# Antibody variants against an archaeal NusA-like factor

Our target is the NusA-like transcription termination signal-binding factor from Archaea.

Here is its sequence: MKLTLDSINNINLFENLTGARVKDCITEERKLIFLVEEGNIKQALGKENSNIFRLEKLLKKQIEIIGYSDDVLKFVRNLIYPNRADEIKIDNNNVIIVINDPVMKGRAFGRGRENLKKINDLVKKYFKMEVKIV

And here is our starting antibody Fv, numbered sequentially along each chain, heavy and light: VH: QVQLVQSGAEVKKPGASVKVSCKGSGYTFTSYYIHWVRQAPGQRLEWIGEINADTSIKRYNQKFKGRVTLTVDISASTAYMELSSLRSEDTAVYYCARTEPLLSALDIWGQGTLVTVSS VL: DVVMTQSPLSLPVTPGEPASISCRSSQSLVDDGGYIYLNWYLQKPGQSPQLLIYGASNRFSGVPDRFSGSGSGTDFTLKISRVEAEDVGVYYCMQTFEAPFTFGQGTKVEIK

Predicted structure:
């Protein structure tokens, strides 16, 4: 996926402030999502989440930090957090997220399924797999 | 109507804990931080902490760290503040309030919850 | 912690006359981009606080234009051009520049 000029600037500000390397940055209307190696999450958040609050002032958007993992099941768990799945499993080339609670399930899909699309795009990009919620 | 509705008044003994709820309605709950602020009788307002209603990212006034826990139940659109090891000086009205990060201001407040700590 | 100091602490006013409330912070509340992390609230008797001014000078939606805020750095002022009976209550300044967020002592505005 091609990086935009704004995305590159946001990544540079994030890395300069936190010292944590950014793997990917997703821009939403009111939120920036930074994908960081999961081993660097504590560094990225800072003492008492201080880096999140500083970044929000600087970037004028809510900041979300998500841990990248080479384990696709763990990566998907990170992507749905704080929602919880009853089960996450692989079926052929699909990652199946099982959520029994209808309210949590709806939140995992997002309005107009926009959250599922975001999760699916990231999993497809890094693992070449599809994501489904049941 | 955008509103925050808090749980009812509580009477507690010293050493107990209290958990106050704050239910948001009329807006997208997960787009905002929820802040907690208290006001003891005759005293100024005092900030307790904040929590992101989507990510649960939180921070506390250091004065309360170790005794306060902020949580969110997204499915119920409800934030909670639990204060433990209560003392008489914790007697106050406890408010929840929301802020959008861009405003950096508490634009909607709950009605307040009186917590009384007495022997 | 950032200390917020208001003056006066009590402000009796005659309806129709102007009122002015001062707030001073122990450090600058202005970020590198020029945004000012100073807000004003009114707590009417028996009610929760309500937002009047954010960013030192921006009137919140629904707040009458008789309320205005000014100042930068460490010195801030809330003005009421013509006080009305419904303006009675306690006025607070609040900083959101640095946690813990802190409030002034409050200024009680009352008629007479």

Every structure and every verdict on binding here comes from computation, not experiment.

## Round 1: Heavy Thr28 to Ile, Arg59 to Met, Glu100 to Ser

We begin with heavy Arg59 resting against target Phe53, heavy Glu100 forming a salt bridge with target Arg30, and heavy Thr28 lacking a steady partner. The variant scores far below the start, which remains our working design. No reliable pose emerges, so lost charge pairing is only a possible explanation.

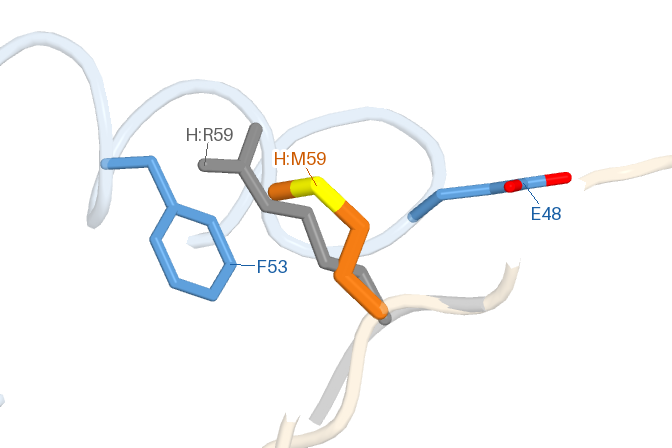
Heavy Arg59 to Met is overlaid on the earlier pose near target Glu48 and Phe53, with the old side chain gray, the new orange and the target blue. Dashes in these pictures mark polar contacts in a single prediction; the text goes by what most predictions agree on, which may be fewer bonds.

## Round 2: Heavy Asn52 to Phe, Pro101 to Leu; light Asp31 to Arg

Target Gln62 hydrogen-bonds with heavy Asn52 and packs against heavy Pro101, while light Asp31 grazes target Lys60. This trio lands far below the working design, without a convincing pose. Arginine near lysine may be repulsive, but we cannot separate the three mutations.

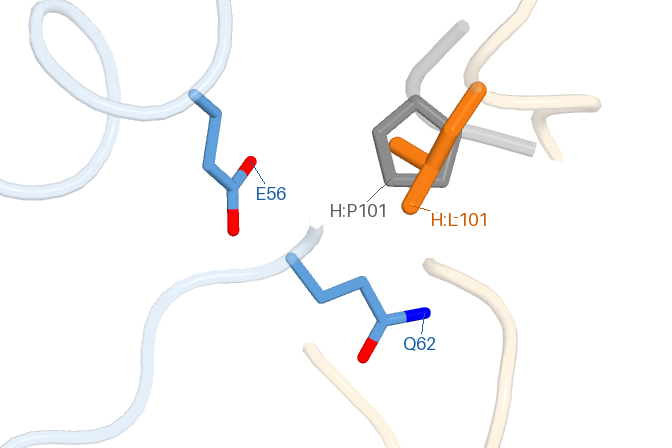
Heavy Pro101 to Leu is superimposed on the earlier pose beside target Glu56 and Gln62.

## Round 3: Heavy Arg59 to Met; light Tyr37 to Asp

Here we replace two packing residues, heavy Arg59 on target Phe53 and light Tyr37 on target Lys57. The pair scores far below the working design and cannot be placed reliably. Aspartate could attract lysine, but may be a poor substitute for a broad ring.

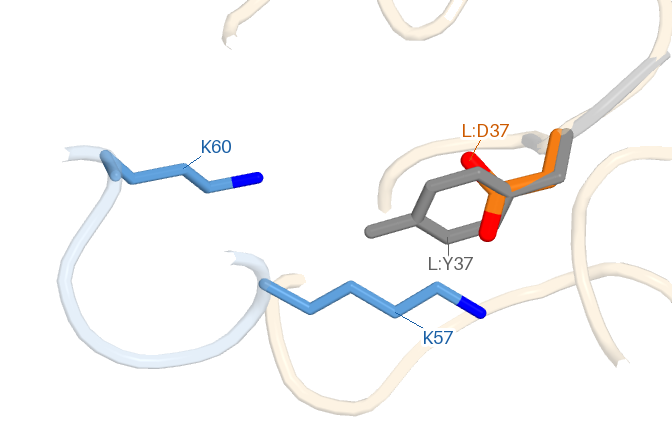
Light Tyr37 to Asp appears on the earlier pose with target Lys57 and Lys60.

## Round 4: Heavy Thr55 to Ile; light Tyr37 to Trp

What about enlarging that ring on target Lys57, while changing heavy Thr55, which lies against target Glu64? We end up far below the working design. With no trustworthy pose, crowding is only a guess.

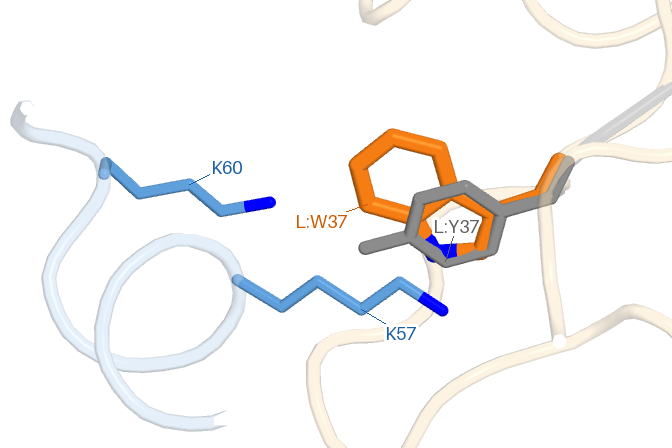
Light Tyr37 to Trp is overlaid on the earlier pose near target Lys57 and Lys60.

## Round 5: Heavy Ile57 to Val, Arg59 to Tyr, Leu102 to His

Heavy Ile57 nestles among target Asn49, Ile52 and Phe53. Heavy Arg59 shares that phenylalanine, and heavy Leu102 meets target Lys60. The result scores far below the working design, its placement uncertain. Trimming one hydrophobic side chain and making another polar may weaken the packing.

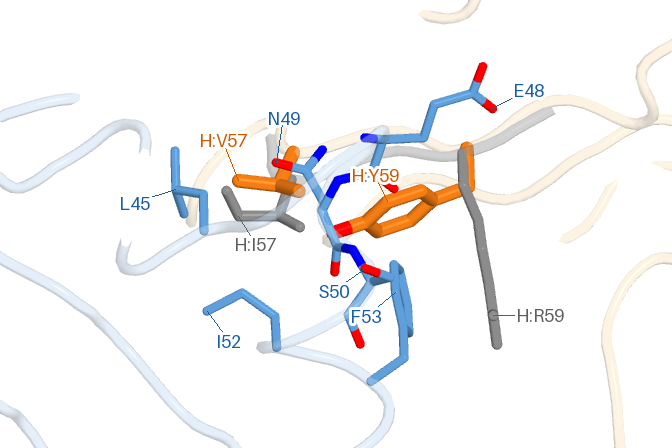
Heavy Ile57 to Val and Arg59 to Tyr appear on the earlier pose by target Asn49, Ile52 and Phe53.

## Round 6: Heavy Glu50 to Leu, Leu102 to Phe

Heavy Glu50 sits against target Phe53, and heavy Leu102 against target Lys60. Changing both puts us far below the working design, with no dependable pose. Leucine looks a natural neighbor for phenylalanine, but the glutamate may contribute more than packing.

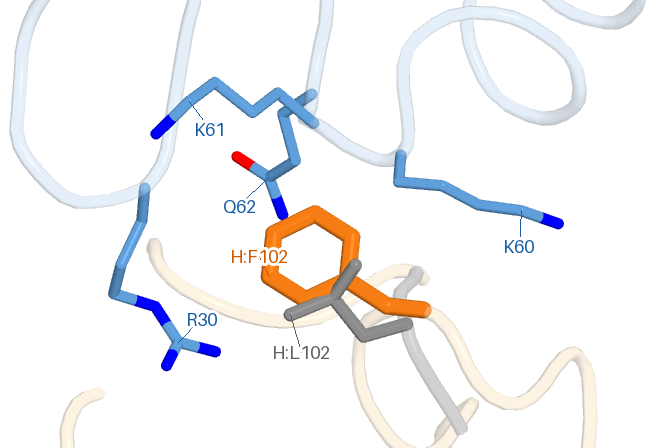
Heavy Leu102 to Phe is shown with target Arg30, Lys60, Lys61 and Gln62.

## Round 7: Heavy Ser31 to Gly, Glu50 to Arg; light Tyr35 to Phe

Heavy Ser31 makes a backbone hydrogen bond to target Gln62, heavy Glu50 contacts target Phe53, and light Tyr35 brushes target Lys60. This combination scores far below the working design. Reversing a charge at the interface could be disruptive, though we have no firm pose to check.

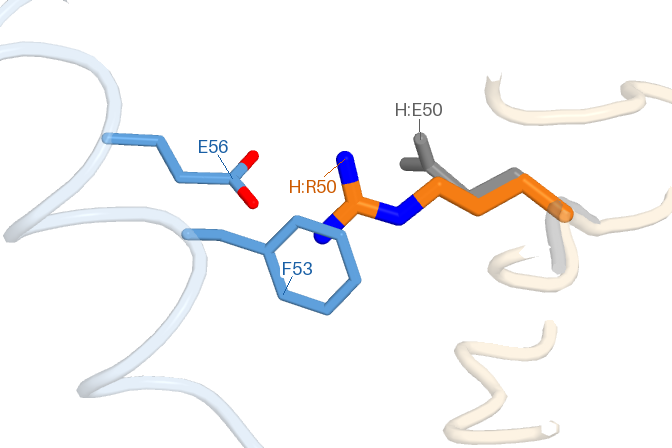
Heavy Glu50 to Arg is superimposed on the earlier pose near target Phe53 and Glu56.

## Round 8: Heavy Arg59 to Met, Pro101 to Tyr

Now we alter heavy Arg59, against target Phe53, alongside heavy Pro101, against target Gln62. The variant falls far below the working design and finds no clear pose. The methionine is a recurring suspect, but it has always had company.

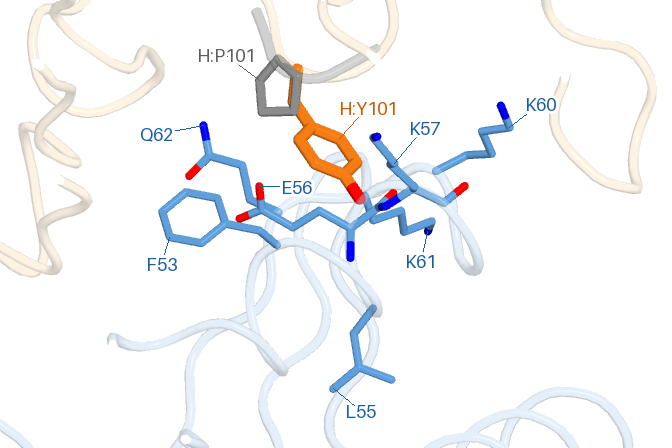
Heavy Pro101 to Tyr appears on the earlier pose among target Glu56, Lys60, Lys61 and Gln62.

## Round 9: Heavy Ser31 to Asp, Asp54 to Ser

Heavy Ser31 has its backbone bond to target Gln62. Heavy Asp54 pairs with target Lys31 but also sits near the like-charged target Glu64. This variant scores above the working design, and we carry both mutations forward.

Heavy Asp31 keeps the backbone bond and adds packing and a salt bridge with target Arg30. Heavy Ser54 only skims target Lys31 and Pro82. Moving the acid plausibly preserves a charge pair while relieving repulsion.

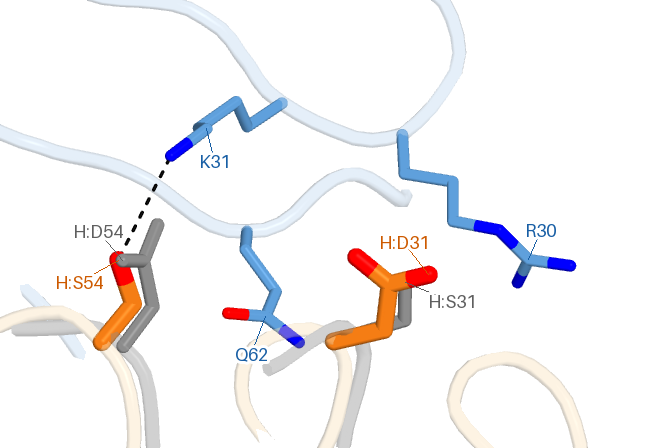
Heavy Ser31 to Asp and Asp54 to Ser are shown with target Arg30, Lys31 and Gln62.

## Round 10: Heavy Glu100 to Ile; light Gly33 to Asp, Phe97 to Glu

At this point, neither heavy Glu100 nor light Gly33 has a steady partner, and light Phe97 makes a backbone hydrogen bond to target Lys57. The three mutations together score above the working design and become part of it.

Light Asp33 forms a salt bridge with target Lys60, and light Glu97 adds one with target Lys57, keeping the backbone bond. Heavy Ile100 stays unengaged. Heavy Asp31 lets go of target Arg30, and heavy Ile74 loses a backbone bond to target Arg107, but the lysine pairings seem to outweigh those losses.

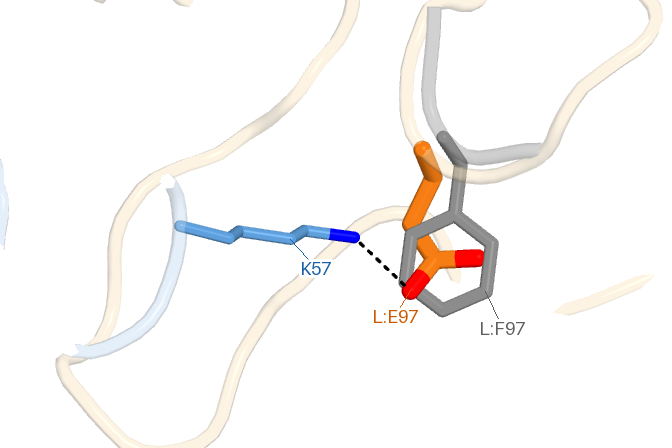
Light Phe97 to Glu is shown beside target Lys57.

## Round 11: Heavy Asp31 to Tyr, Tyr33 to Asn; light Asp33 to Trp

Heavy Tyr33 lies against target Phe53 and Glu56, hydrogen-bonding to the latter. Heavy Asp31 has the backbone bond to target Gln62, and light Asp33 pairs with target Lys60. Replacing all three drops us far below the working design, with no credible pose. Removing both the ring and a salt bridge is a likely cost.

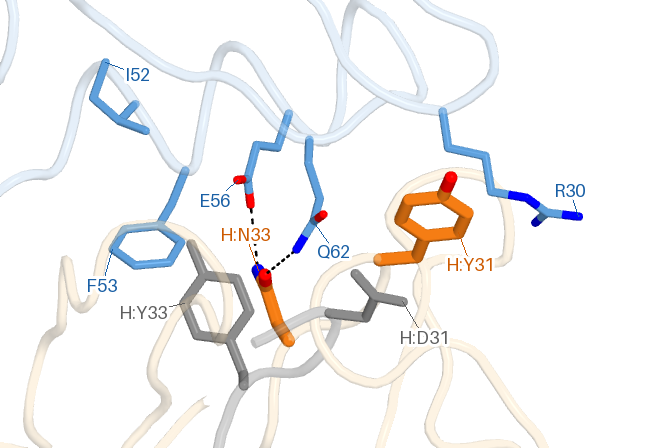
Heavy Tyr33 to Asn and Asp31 to Tyr appear with target Arg30, Phe53, Glu56 and Gln62.

## Round 12: Heavy Tyr33 to Arg, Asn52 to Ser, Ser54 to Met

We revisit heavy Tyr33, on target Phe53 and Glu56. Heavy Asn52 hydrogen-bonds to target Gln62, and heavy Ser54 grazes target Pro82. The variant scores below the working design, so we set it aside.

Heavy Arg33 makes a salt bridge with target Glu56, heavy Met54 packs against target Pro82, and heavy Ile74 regains its backbone bond. But the ring's packing disappears, and neither heavy Ser52 nor heavy Asp31 bonds to target Gln62. Those losses probably dominate.

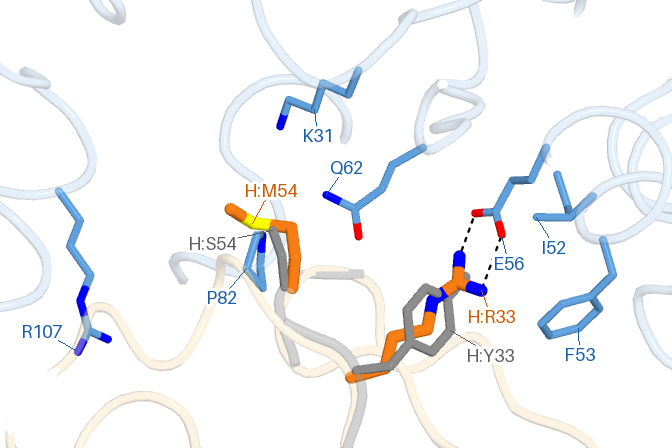
Heavy Tyr33 to Arg and Ser54 to Met appear with target Phe53, Glu56, Gln62 and Pro82.

## Round 13: Heavy Ile100 to Glu, Pro101 to Leu; light Tyr35 to Asp

Heavy Ile100 and light Tyr35 have no consistent contacts, and heavy Pro101 now just brushes target Arg30. This set scores above the working design, and we keep all three mutations.

The restored heavy Glu100 pairs with target Arg30, and light Asp35 with target Lys60. Heavy Leu101 packs against target Glu56, Lys60, Lys61 and Gln62. Fuller packing and matched charges may both help. Notice that this same leucine was in round 2: a group's result need not describe each member.

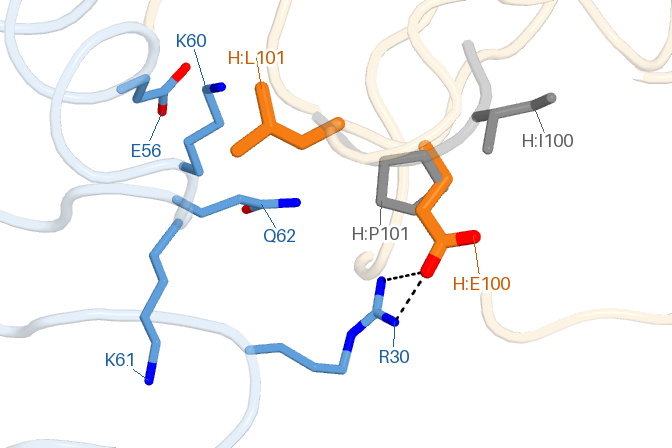
Heavy Pro101 to Leu and Ile100 to Glu appear with target Arg30, Glu56, Lys60, Lys61 and Gln62.

## Round 14: Heavy Lys58 to Ser; light Tyr37 to Val

Heavy Lys58 makes a backbone hydrogen bond to target Asn49, while light Tyr37 now only skims target Lys57 and Lys60. The pair comes in below the working design.

Heavy Ser58 keeps the bond, light Val37 has no steady contact, and heavy Gln62 gains a hydrogen bond to target Glu48. These contacts do not readily explain the drop.

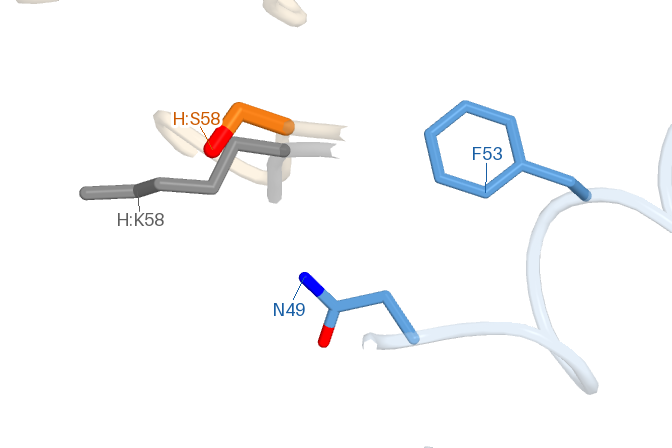
Heavy Lys58 to Ser is shown with target Asn49 and Phe53.

## Round 15: Heavy Ser56 to Leu; light Asp35 to Glu, Glu97 to Phe

Heavy Ser56 has no regular partner, whereas light Asp35 and Glu97 pair with target Lys60 and Lys57, respectively. The variant scores about level with the working design, which stays.

Both salt bridges go, though light Phe97 retains the backbone bond. Heavy Leu56 packs against target Pro82 and light Tyr37 hydrogen-bonds to target Lys60, perhaps making up the difference.

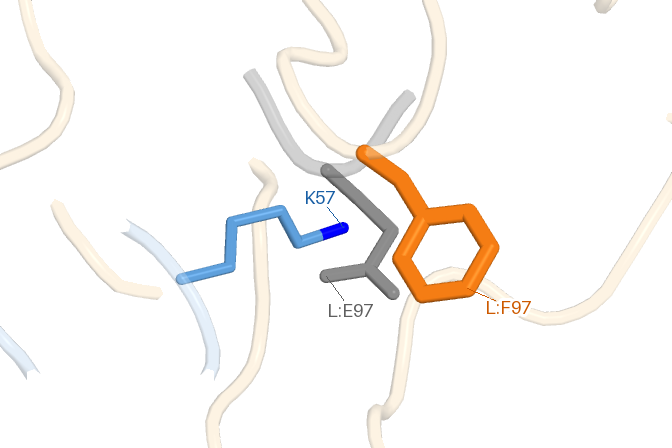
Light Glu97 to Phe is shown beside target Lys57.

## Round 16: Heavy Asp31 to His, Arg59 to Phe

Heavy Asp31 rests against target Arg30 and has its backbone bond to target Gln62, while heavy Arg59 meets target Phe53. These mutations score far below the working design.

Both replacements keep those contacts, yet heavy Tyr33 and Ile57 lose target Phe53, and heavy Glu50 approaches the like-charged target Glu56. That rearrangement apparently costs more than is gained from heavy Tyr33 meeting target Gln62 and light Thr96 bonding to target Lys57.

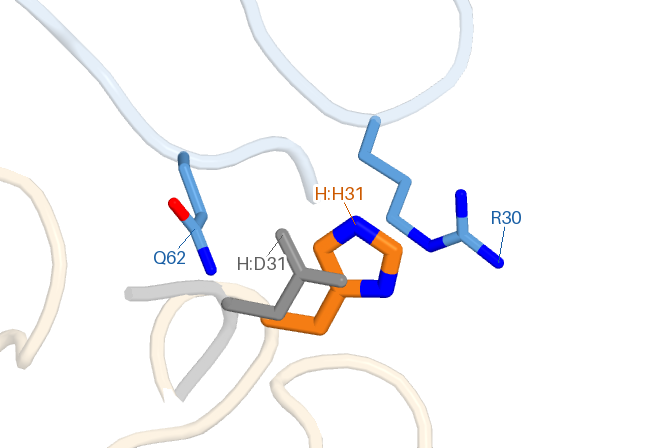
Heavy Asp31 to His is shown with target Arg30 and Gln62.

## Round 17: Heavy Asn52 to His, Ser56 to Arg; light Asp31 to Asn

Heavy Asn52 hydrogen-bonds to target Gln62, heavy Ser56 is unengaged, and light Asp31 now pairs with target Lys60. We score roughly even with the working design and leave it unchanged.

Heavy His52 keeps the bond and adds packing, while heavy Arg56 grazes target Tyr81 and Pro82. Light Asn31 gives up the salt bridge. New hydrogen bonds from heavy Gln62, light Tyr37 and light Thr96 may compensate.

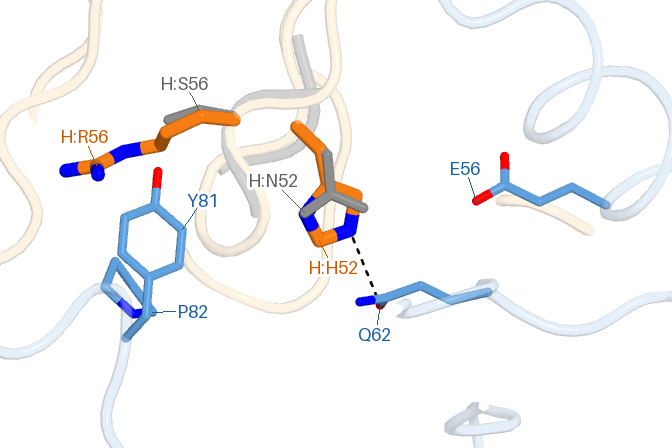
Heavy Asn52 to His and Ser56 to Arg appear with target Glu56, Gln62, Tyr81 and Pro82.

## The mutations we carry forward

Our overall best comes from round 13: VH: QVQLVQSGAEVKKPGASVKVSCKGSGYTFTDYYIHWVRQAPGQRLEWIGEINASTSIKRYNQKFKGRVTLTVDISASTAYMELSSLRSEDTAVYYCARTELLLSALDIWGQGTLVTVSS VL: DVVMTQSPLSLPVTPGEPASISCRSSQSLVDDDGDIYLNWYLQKPGQSPQLLIYGASNRFSGVPDRFSGSGSGTDFTLKISRVEAEDVGVYYCMQTEEAPFTFGQGTKVEIK

It carries heavy Ser31 to Asp, Asp54 to Ser and Pro101 to Leu, plus light Gly33 to Asp, Tyr35 to Asp and Phe97 to Glu. It scores far above the start, with moderate confidence in its predicted interface.

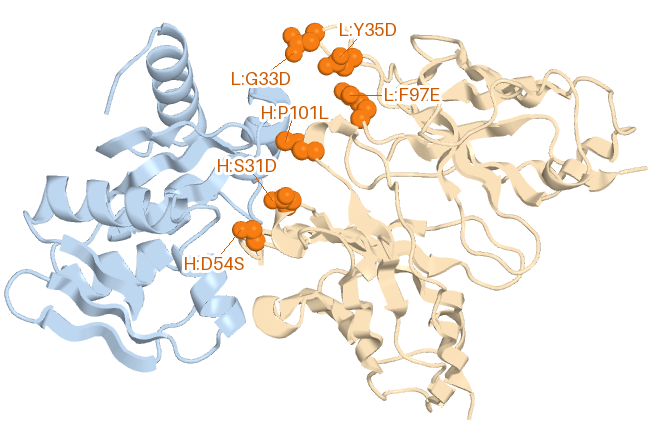
The whole final complex shows the target in pale blue, the binder in pale orange and side chains that differ from the start as orange spheres.

## What this target wants from a binder

The predictions favor acids facing the target's basic residues: light Asp31, Asp33 and Asp35 around target Lys60, light Glu97 at target Lys57, and heavy Asp31 and Glu100 by target Arg30. Some light-chain salt bridges appear exchangeable for other contacts.

They also favor preserving heavy Tyr33, Glu50, Ile57 and Arg59 around the target's helical Phe53. Target Gln62 seems suited to hydrophobic leucine at heavy 101 and a side chain that can reach it with a hydrogen bond at heavy 52, such as asparagine or histidine.

As for what to avoid, every variant replacing heavy Tyr33, Glu50, Arg59 or Leu102, or light Tyr37, scores lower, although none isolates a single mutation. The predictions therefore favor leaving those residues in place, keeping heavy 54 neutral near target Glu64, and adding negative charge where a target lysine or arginine can meet it.